Q: The target is a sulfurtransferase from Gammaproteobacteria, with this sequence: MAVERDPDGYLMDPDDWNREMACLMASEWNNLTLTDEHFAIIEFMRSWFVEHQIVPDVRDVTKHLTETTDMTKKQAKQYLFELFPHGYMQQACQVAGMRRPRAWSVG

The starting binder is a nanobody, numbered sequentially along its chain: QVQLQESGGGLVQAGGSLRLSCAASGSISSMALMTWYRQAPGKQREWVATMFGGGSLDYASSVEGRFTLSRDNAKNTVYLQMNSLKPEDTAVYYCNLIQRLRSYWGQGTQVTVSS

Predicted complex (target, then binder):
């Protein structure tokens, strides 16, 4: 079955997401190869969305990293940039299978 | 679950060199974050150096130019090459690995630099 995506490449239905789809979307971002580190972040984001019905912003993720690991806030920000260099909220949100966040009106 | 073991510490004269190793019991993810800390008796733990998964390296100003991080993926080991050692480098050195949002610590290795 064809998976519907908007013109910017976001999934139309978050329930169409799976790991294979995430890898396909990531490859469209300069051939980003998703690792287990990427998926740990992605799956945190998806669990957050299920629980709160809102896409986590970068501060929600960095807080999680500092609370569950020994990263400082500075280290957490750099860590996320190394994983998602083309824009955490745009790139990470897309490969995580989330719809475009309305609150930011980002492109 | 990953276990870490530091090694390579010892007693060395000022100006000497040591290479510390941090060996992991399993695969280290290519995007894992590896950090060295040190702690001298009666002092707070001090950040020394960090290797980010994307290849970025960051060093404390007190060790920059003297210490070098590297890794051997085949051995699941990260190294800290310590050159031009000074008595103030004396401490227990700890490695910290963060992968898949889990933090792992080694037990530490003693470095003693005599003047």
């Amino acid at each position: 079955m064809a998976v519907e995506r908007d013109p910017d490449g976001y999934l139309m239905d978050p329930d169409d997401w799976n790991r294979e789809m995430a890898c396909l979307m990531a490859s469209e971002w300069n051939n980003l190869t998703l690792t287990d580190e990427h998926f740990a972040i992605i799956e945190f984001m998806r669990s957050w969305f299920v629980e709160h019905q809102i896409v986590p912003d970068v501060r929600d993720v960095t807080k999680h990293l500092t609370e569950t690991t020994d990263m400082t806030k500075k280290q957490a920000k750099q860590y996320l940039f190394e994983l998602f260099p083309h824009g955490y909220m745009q790139q990470a949100c897309q490969v995580a299978g989330m719809r475009r966040p309305r609150a930011w009106s980002v492109g | 679950q990953v276990q870490l073991q530091e090694s390579g510490g010892g007693l060395v004269q000022a100006g000497g060199s040591l290479r510390l190793s941090c060996a992991a019991s399993g695969s280290i993810s290519s995007m894992a974050l590896m950090t060295w800390y040190r702690q001298a008796p009666g002092k707070q733990r001090e950040w020394v150096a960090t290797m980010f998964g994307g290849g970025s390296l960051d060093y404390a100003s007190s060790v920059e130019g003297r210490f070098t991080l590297s890794r051997d993926n085949a051995k699941n080991t990260v190294y800290l090459q310590m050159n031009s050692l000074k008595p103030e480098d004396t401490a227990v050195y700890y490695c910290n690995l963060i992968q898949r949002l889990r933090s792992y610590w080694g037990q530490g290795t003693q470095v003693t630099v005599s003047s």

Where do they meet?

A: At a mostly helical site, where the target's acidic D36, E37 and E82 lie alongside greasier M71, Y79 and L83, with K74, Q75 and Q78 also taking part. All three of the nanobody's binding loops, the CDRs, reach the target. Every structure and outcome here is a model's prediction, untested by experiment.

Q: Call the best design so far the parent sequence. Is a candidate with the binder replacements F52->W, L101->V and S103->N beneficial, detrimental or neutral?

A: Strongly detrimental, by prediction. In the parent sequence, F52 rests against target Q78, Y79 and E82, L101 touches target A40, and S103 hydrogen-bonds to target D70. The candidate has no reliable placement, and no single replacement can be blamed.

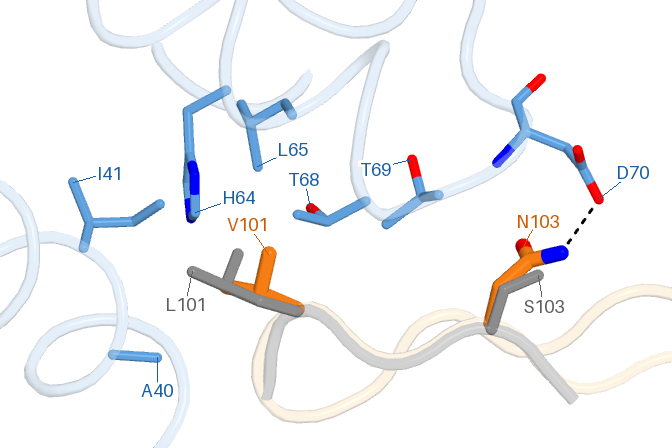
L101->V and S103->N near target A40 and D70, with old side chains gray, new ones orange and target residues blue. The close-ups each come from a single predicted structure, whose polar contacts are dashed; the discussion ignores those that don't recur across predictions.

Q: Would a candidate with L33->T and G54->S bind less well than the parent sequence?

A: No, it is predicted to bind better, and both replacements stay. In CDR1, T33 keeps leucine's contact with target Y79 but loses M71. In CDR2, S54 hydrogen-bonds to target E82, as glycine's backbone does. Binder L101 gains a backbone hydrogen bond to target T68, while binder T50 loses its bond to target Q75. Either replacement could be responsible.

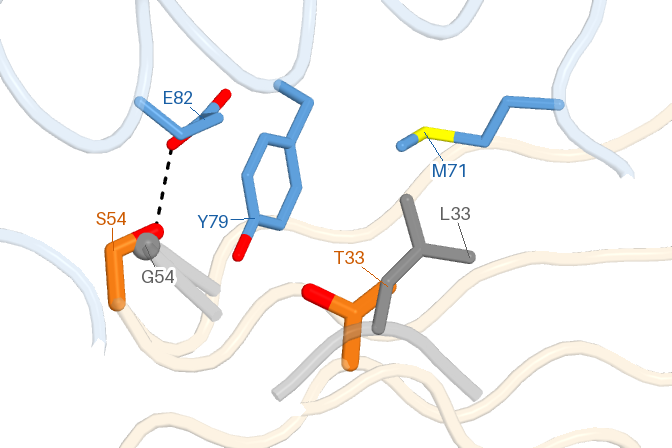
L33->T and G54->S with target M71, Y79 and E82.

Q: Can M31->Y, S54->T and I98->Y together be regarded as beneficial?

A: No, the computed effect is severely detrimental. The parent's M31 lies against target T35 and E37, its S54 bonds to target E82, and its I98 covers target T69 and M71. Each replacement adds bulk, but without a dependable complex the cause is unclear.

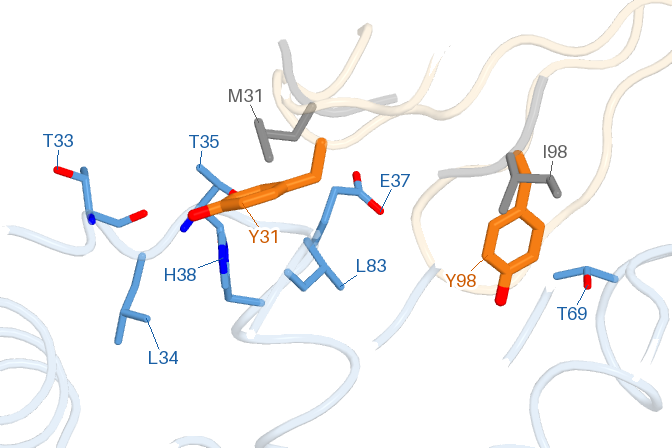
I98->Y and M31->Y laid onto the parent's pose, near target T35, E37 and T69.

Q: Which label fits T33->V, S56->W and I98->Y?

A: Beneficial, in the model, and this becomes the parent sequence. V33 still touches target Y79, and Y98 still covers target T69 and M71. W56 trades serine's hydrogen bond to target E82 for contact with K74, Q75 and Q78, whose side-chain carbons plausibly suit a broad ring. The binder also shifts, and its R100 loses a salt bridge to target D36, so credit is hard to assign.

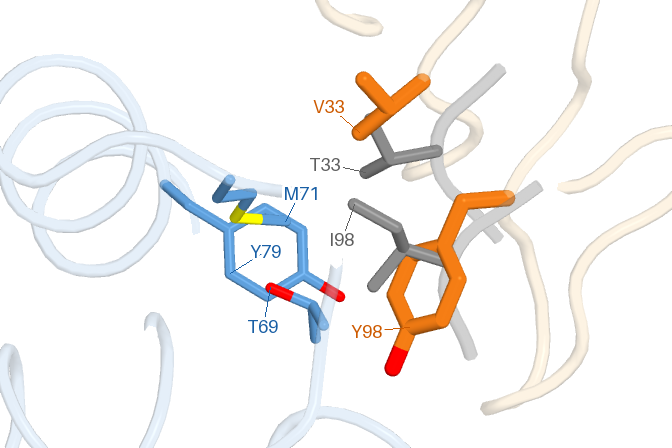
I98->Y and T33->V with target T69, M71 and Y79.

Q: Would Y98->D with L101->M bind less well?

A: Yes, far less well by prediction, with no convincing bound arrangement. In CDR3, Y98 covers target T69 and M71, and L101 meets target A40. Putting a charge beside methionine may be costly, though the two replacements cannot be separated.

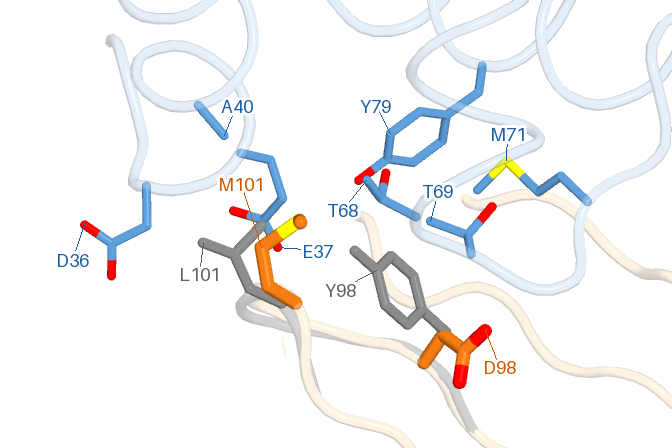
L101->M and Y98->D laid onto the parent's pose, near target A40, T69 and M71.

Q: Can F52->W alone be considered beneficial?

A: No, it is predicted to be detrimental. Tryptophan meets the same target residues as phenylalanine: Q75, Q78, Y79 and E82. However, binder W56 and D58 lose their hold on target K74. The larger ring may unsettle the surrounding fit.

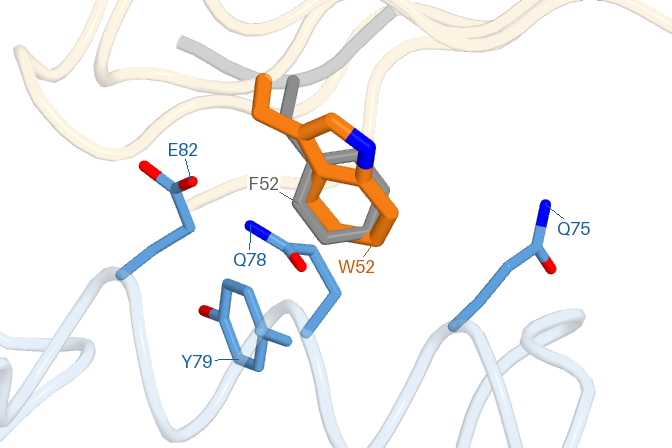
F52->W with target Q75, Q78, Y79 and E82.

Q: Is T50->V beneficial, detrimental or neutral?

A: Beneficial, as modelled, and it is carried forward. Threonine in CDR2 only grazes target Q75, whereas valine sits against it. Exchanging a hydroxyl for a methyl preserves the branched shape and probably avoids burying a polar group with no target partner. The gain comes even though binder D58 loses a hydrogen bond to target Q75.

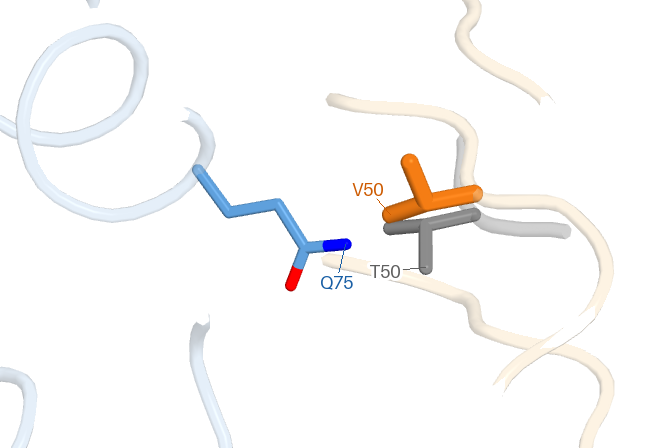
T50->V with target Q75.

Q: Would F52->E with G53->Q bind less well?

A: Yes, predicted binding is far poorer, and no trustworthy pose emerges. Binder F52 lies against target E82 and its neighbours, and binder G53 just brushes E82. Swapping a ring for an acid near another acid is a plausible cause, but glutamine could also crowd the loop.

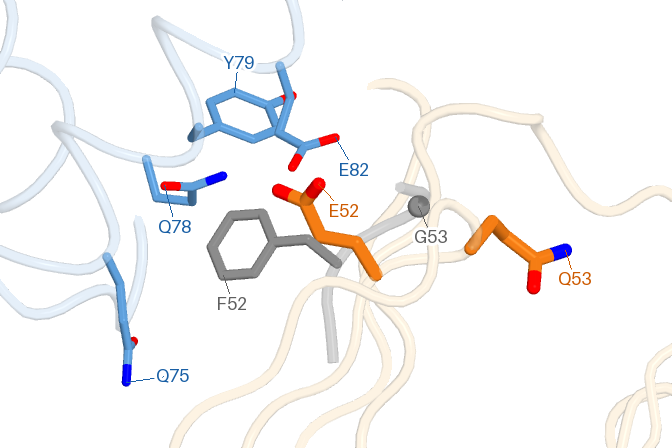
F52->E and G53->Q laid onto the parent's pose, near target Q78, Y79 and E82.

Q: Does F52->Y benefit engagement of the target?

A: No, it is inconsequential in the model, so F52 stays. Tyrosine keeps target Q78, Y79 and E82, while both it and binder V50 lose target Q75. A six-membered ring seems to fit here with or without a hydroxyl.

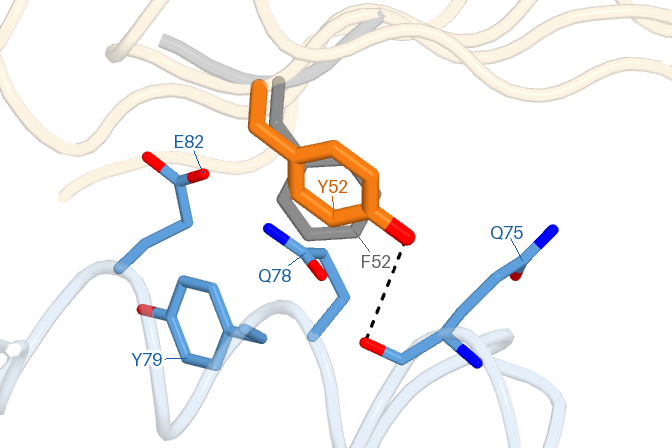
F52->Y with target Q75, Q78, Y79 and E82.

Q: How would you label S29->D with M31->Y?

A: Beneficial, by prediction, and both join the parent sequence. In CDR1, M31 touches target E37 and L83, while Y31 spreads across T35, H38, E82 and L83. Binder S29 hardly reaches target E37, and D29 puts a like charge near it, which ought to be unfavorable. The ring's wider coverage may explain the gain, but this candidate does not isolate it.

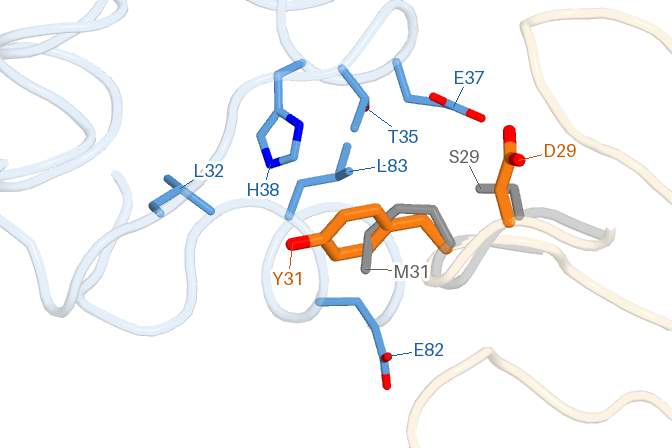
M31->Y and S29->D with target T35, E37, H38, E82 and L83.

Q: Would the S54->P candidate bind less well?

A: Yes, it is expected to bind far less well. Serine hydrogen-bonds to target E82 through both backbone and side chain, whereas proline makes no lasting contact. Binder W47 also loses target T72. Proline lacks a backbone NH and restricts loop shape, and either could account for the drop.

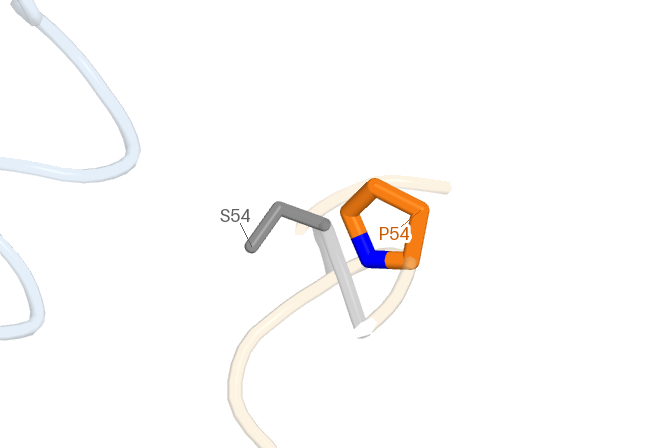
S54->P with the old binder laid onto the new pose and no target residue close enough to draw.

Q: Can D58->E be regarded as beneficial?

A: No, its computed effect is inconsequential, and D58 stays. In CDR2, aspartate forms a salt bridge with target K74, while the longer glutamate only skims K74, Q75 and Q78. The bridge may be worth little, or a new contact between binder Y98 and target Y79 may compensate.

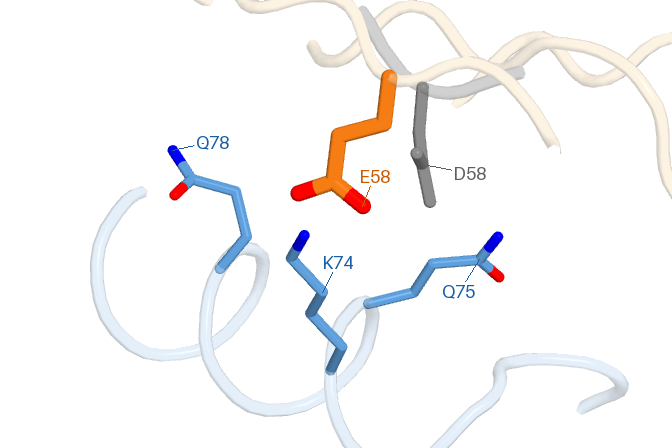
D58->E with target K74, Q75 and Q78.

Q: Which label suits F52->H with S54->D?

A: Heavily detrimental, by prediction, with no credible complex. The parent's F52 covers target Q75, Q78, Y79 and E82, and its S54 bonds to E82. A smaller, more polar ring could weaken that packing, and aspartate could repel the glutamate, but their shares are unknown.

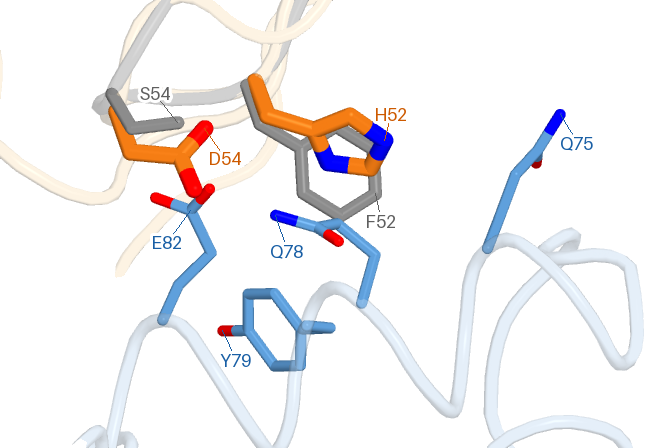
F52->H and S54->D laid onto the parent's pose, near target Q78, Y79 and E82.

Q: Would L101->F bind less well than the parent sequence?

A: Yes, less well in the model. Leucine rests on target E37 and A40. Phenylalanine reaches target D36 too, but binder Y98 loses target M71. The extra bulk may move CDR3 off a useful hydrophobic contact.

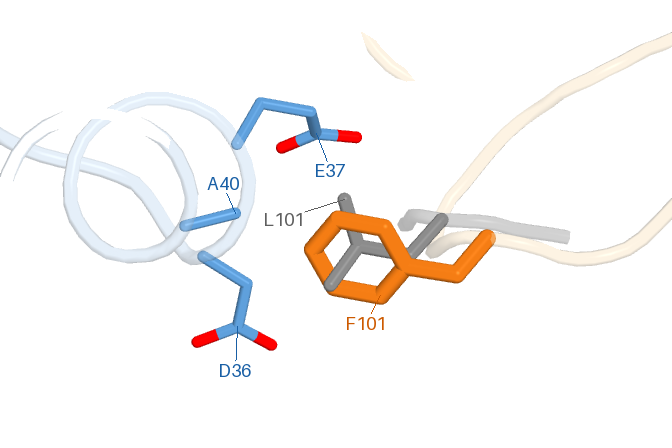
L101->F with target D36, E37 and A40.

Q: Can S54->G count as beneficial?

A: No, it is predicted to be inconsequential, and S54 stays. Glycine gives up the side-chain hydrogen bond to target E82 but retains the backbone one. Together with the proline result, this suggests that the backbone matters more than the hydroxyl.

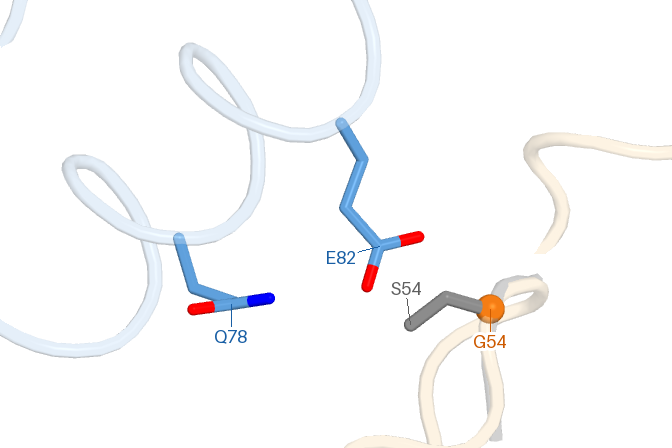
S54->G with target Q78 and E82.

Q: Are Y31->E, G53->S and S54->G together beneficial, detrimental or neutral?

A: Sharply detrimental, as computed, and the binder finds no clear position. Since S54->G alone is tolerated, suspicion falls on the others. Glutamate removes the ring covering target T35, H38, E82 and L83 and adds charge near acids, while S53 may constrain CDR2.

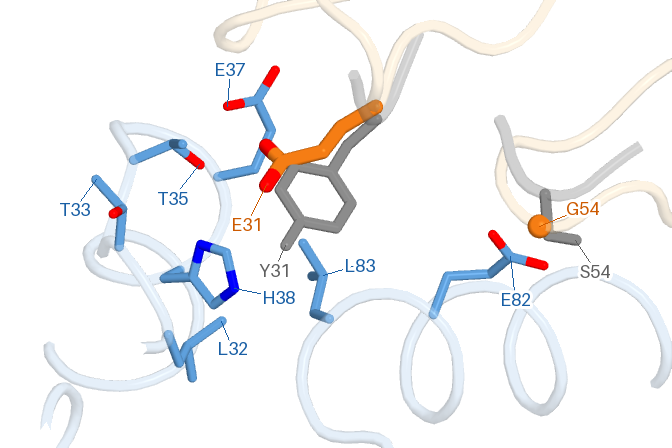
Y31->E and S54->G laid onto the parent's pose, near target E37, H38, E82 and L83.

Q: Would Y31->T with S54->G bind less well?

A: Yes, it is predicted to bind less well. Threonine keeps target L83 but loses T35, H38 and E82, while binder G54 retains the backbone bond to target E82. Because S54->G alone is neutral, the missing ring is the likely cause.

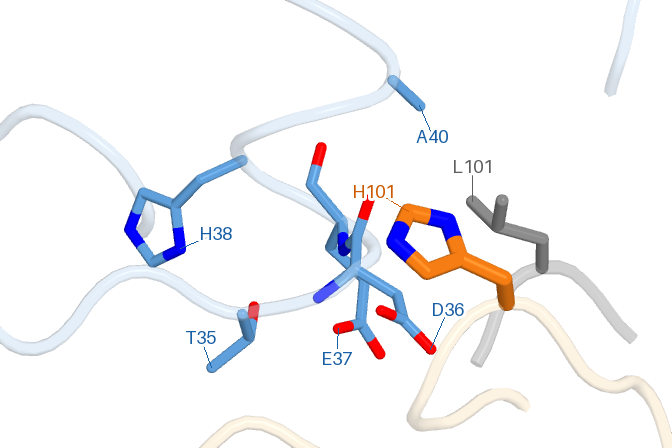
Y31->T and S54->G replace the side chains at these binder positions.

Q: Would S54->N with L101->H benefit engagement?

A: No, it is predicted to be strongly detrimental, with no reliable pose. The parent's S54 bonds to target E82, and its L101 rests on target E37 and A40. Either change could be responsible.

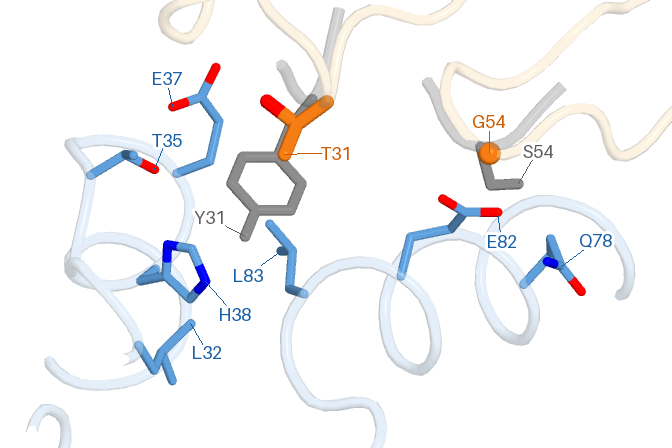
Y31->T and S54->G with target T35, H38, E82 and L83.

Q: Which sequence comes out best overall?

A: The one carrying S29->D, M31->Y, L33->V, T50->V, G54->S, S56->W and I98->Y, which has a confidently modelled interface and is predicted to bind far better than the start: QVQLQESGGGLVQAGGSLRLSCAASGSIDSYAVMTWYRQAPGKQREWVAVMFGSGWLDYASSVEGRFTLSRDNAKNTVYLQMNSLKPEDTAVYYCNLYQRLRSYWGQGTQVTVSS

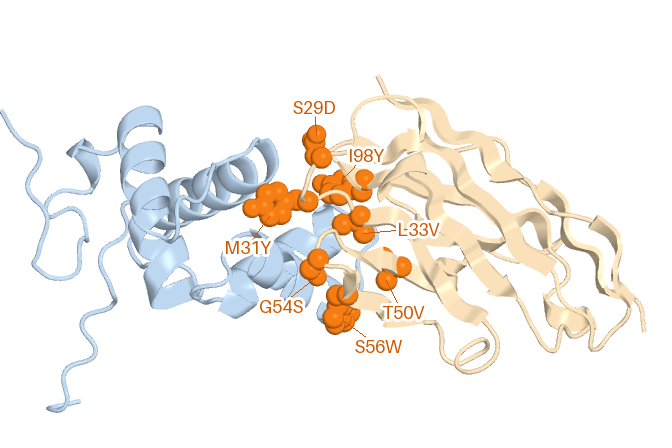
The whole final complex, with the target pale blue, the binder pale orange and side chains that differ from the start as orange spheres.

Q: What does this target want from a binder?

A: The predictions favor aromatic coverage: binder Y31 across target T35, H38, E82 and L83, and phenylalanine or tyrosine at binder position 52 against target Q78, Y79 and E82. They favor valine at binder position 50 beside target Q75, and serine or glycine at 54, whose backbone bonds to target E82. Binder W56 along target K74, Q75 and Q78, Y98 on target M71 and V33 on target Y79 are supported only as a group. Leucine fares best at binder position 101, beside target A40.

They disfavor proline at binder position 54, tryptophan at 52, phenylalanine at 101 and loss of the ring at 31. Acids at 31, 52, 54 or 98 also look risky, although each appears only alongside other replacements.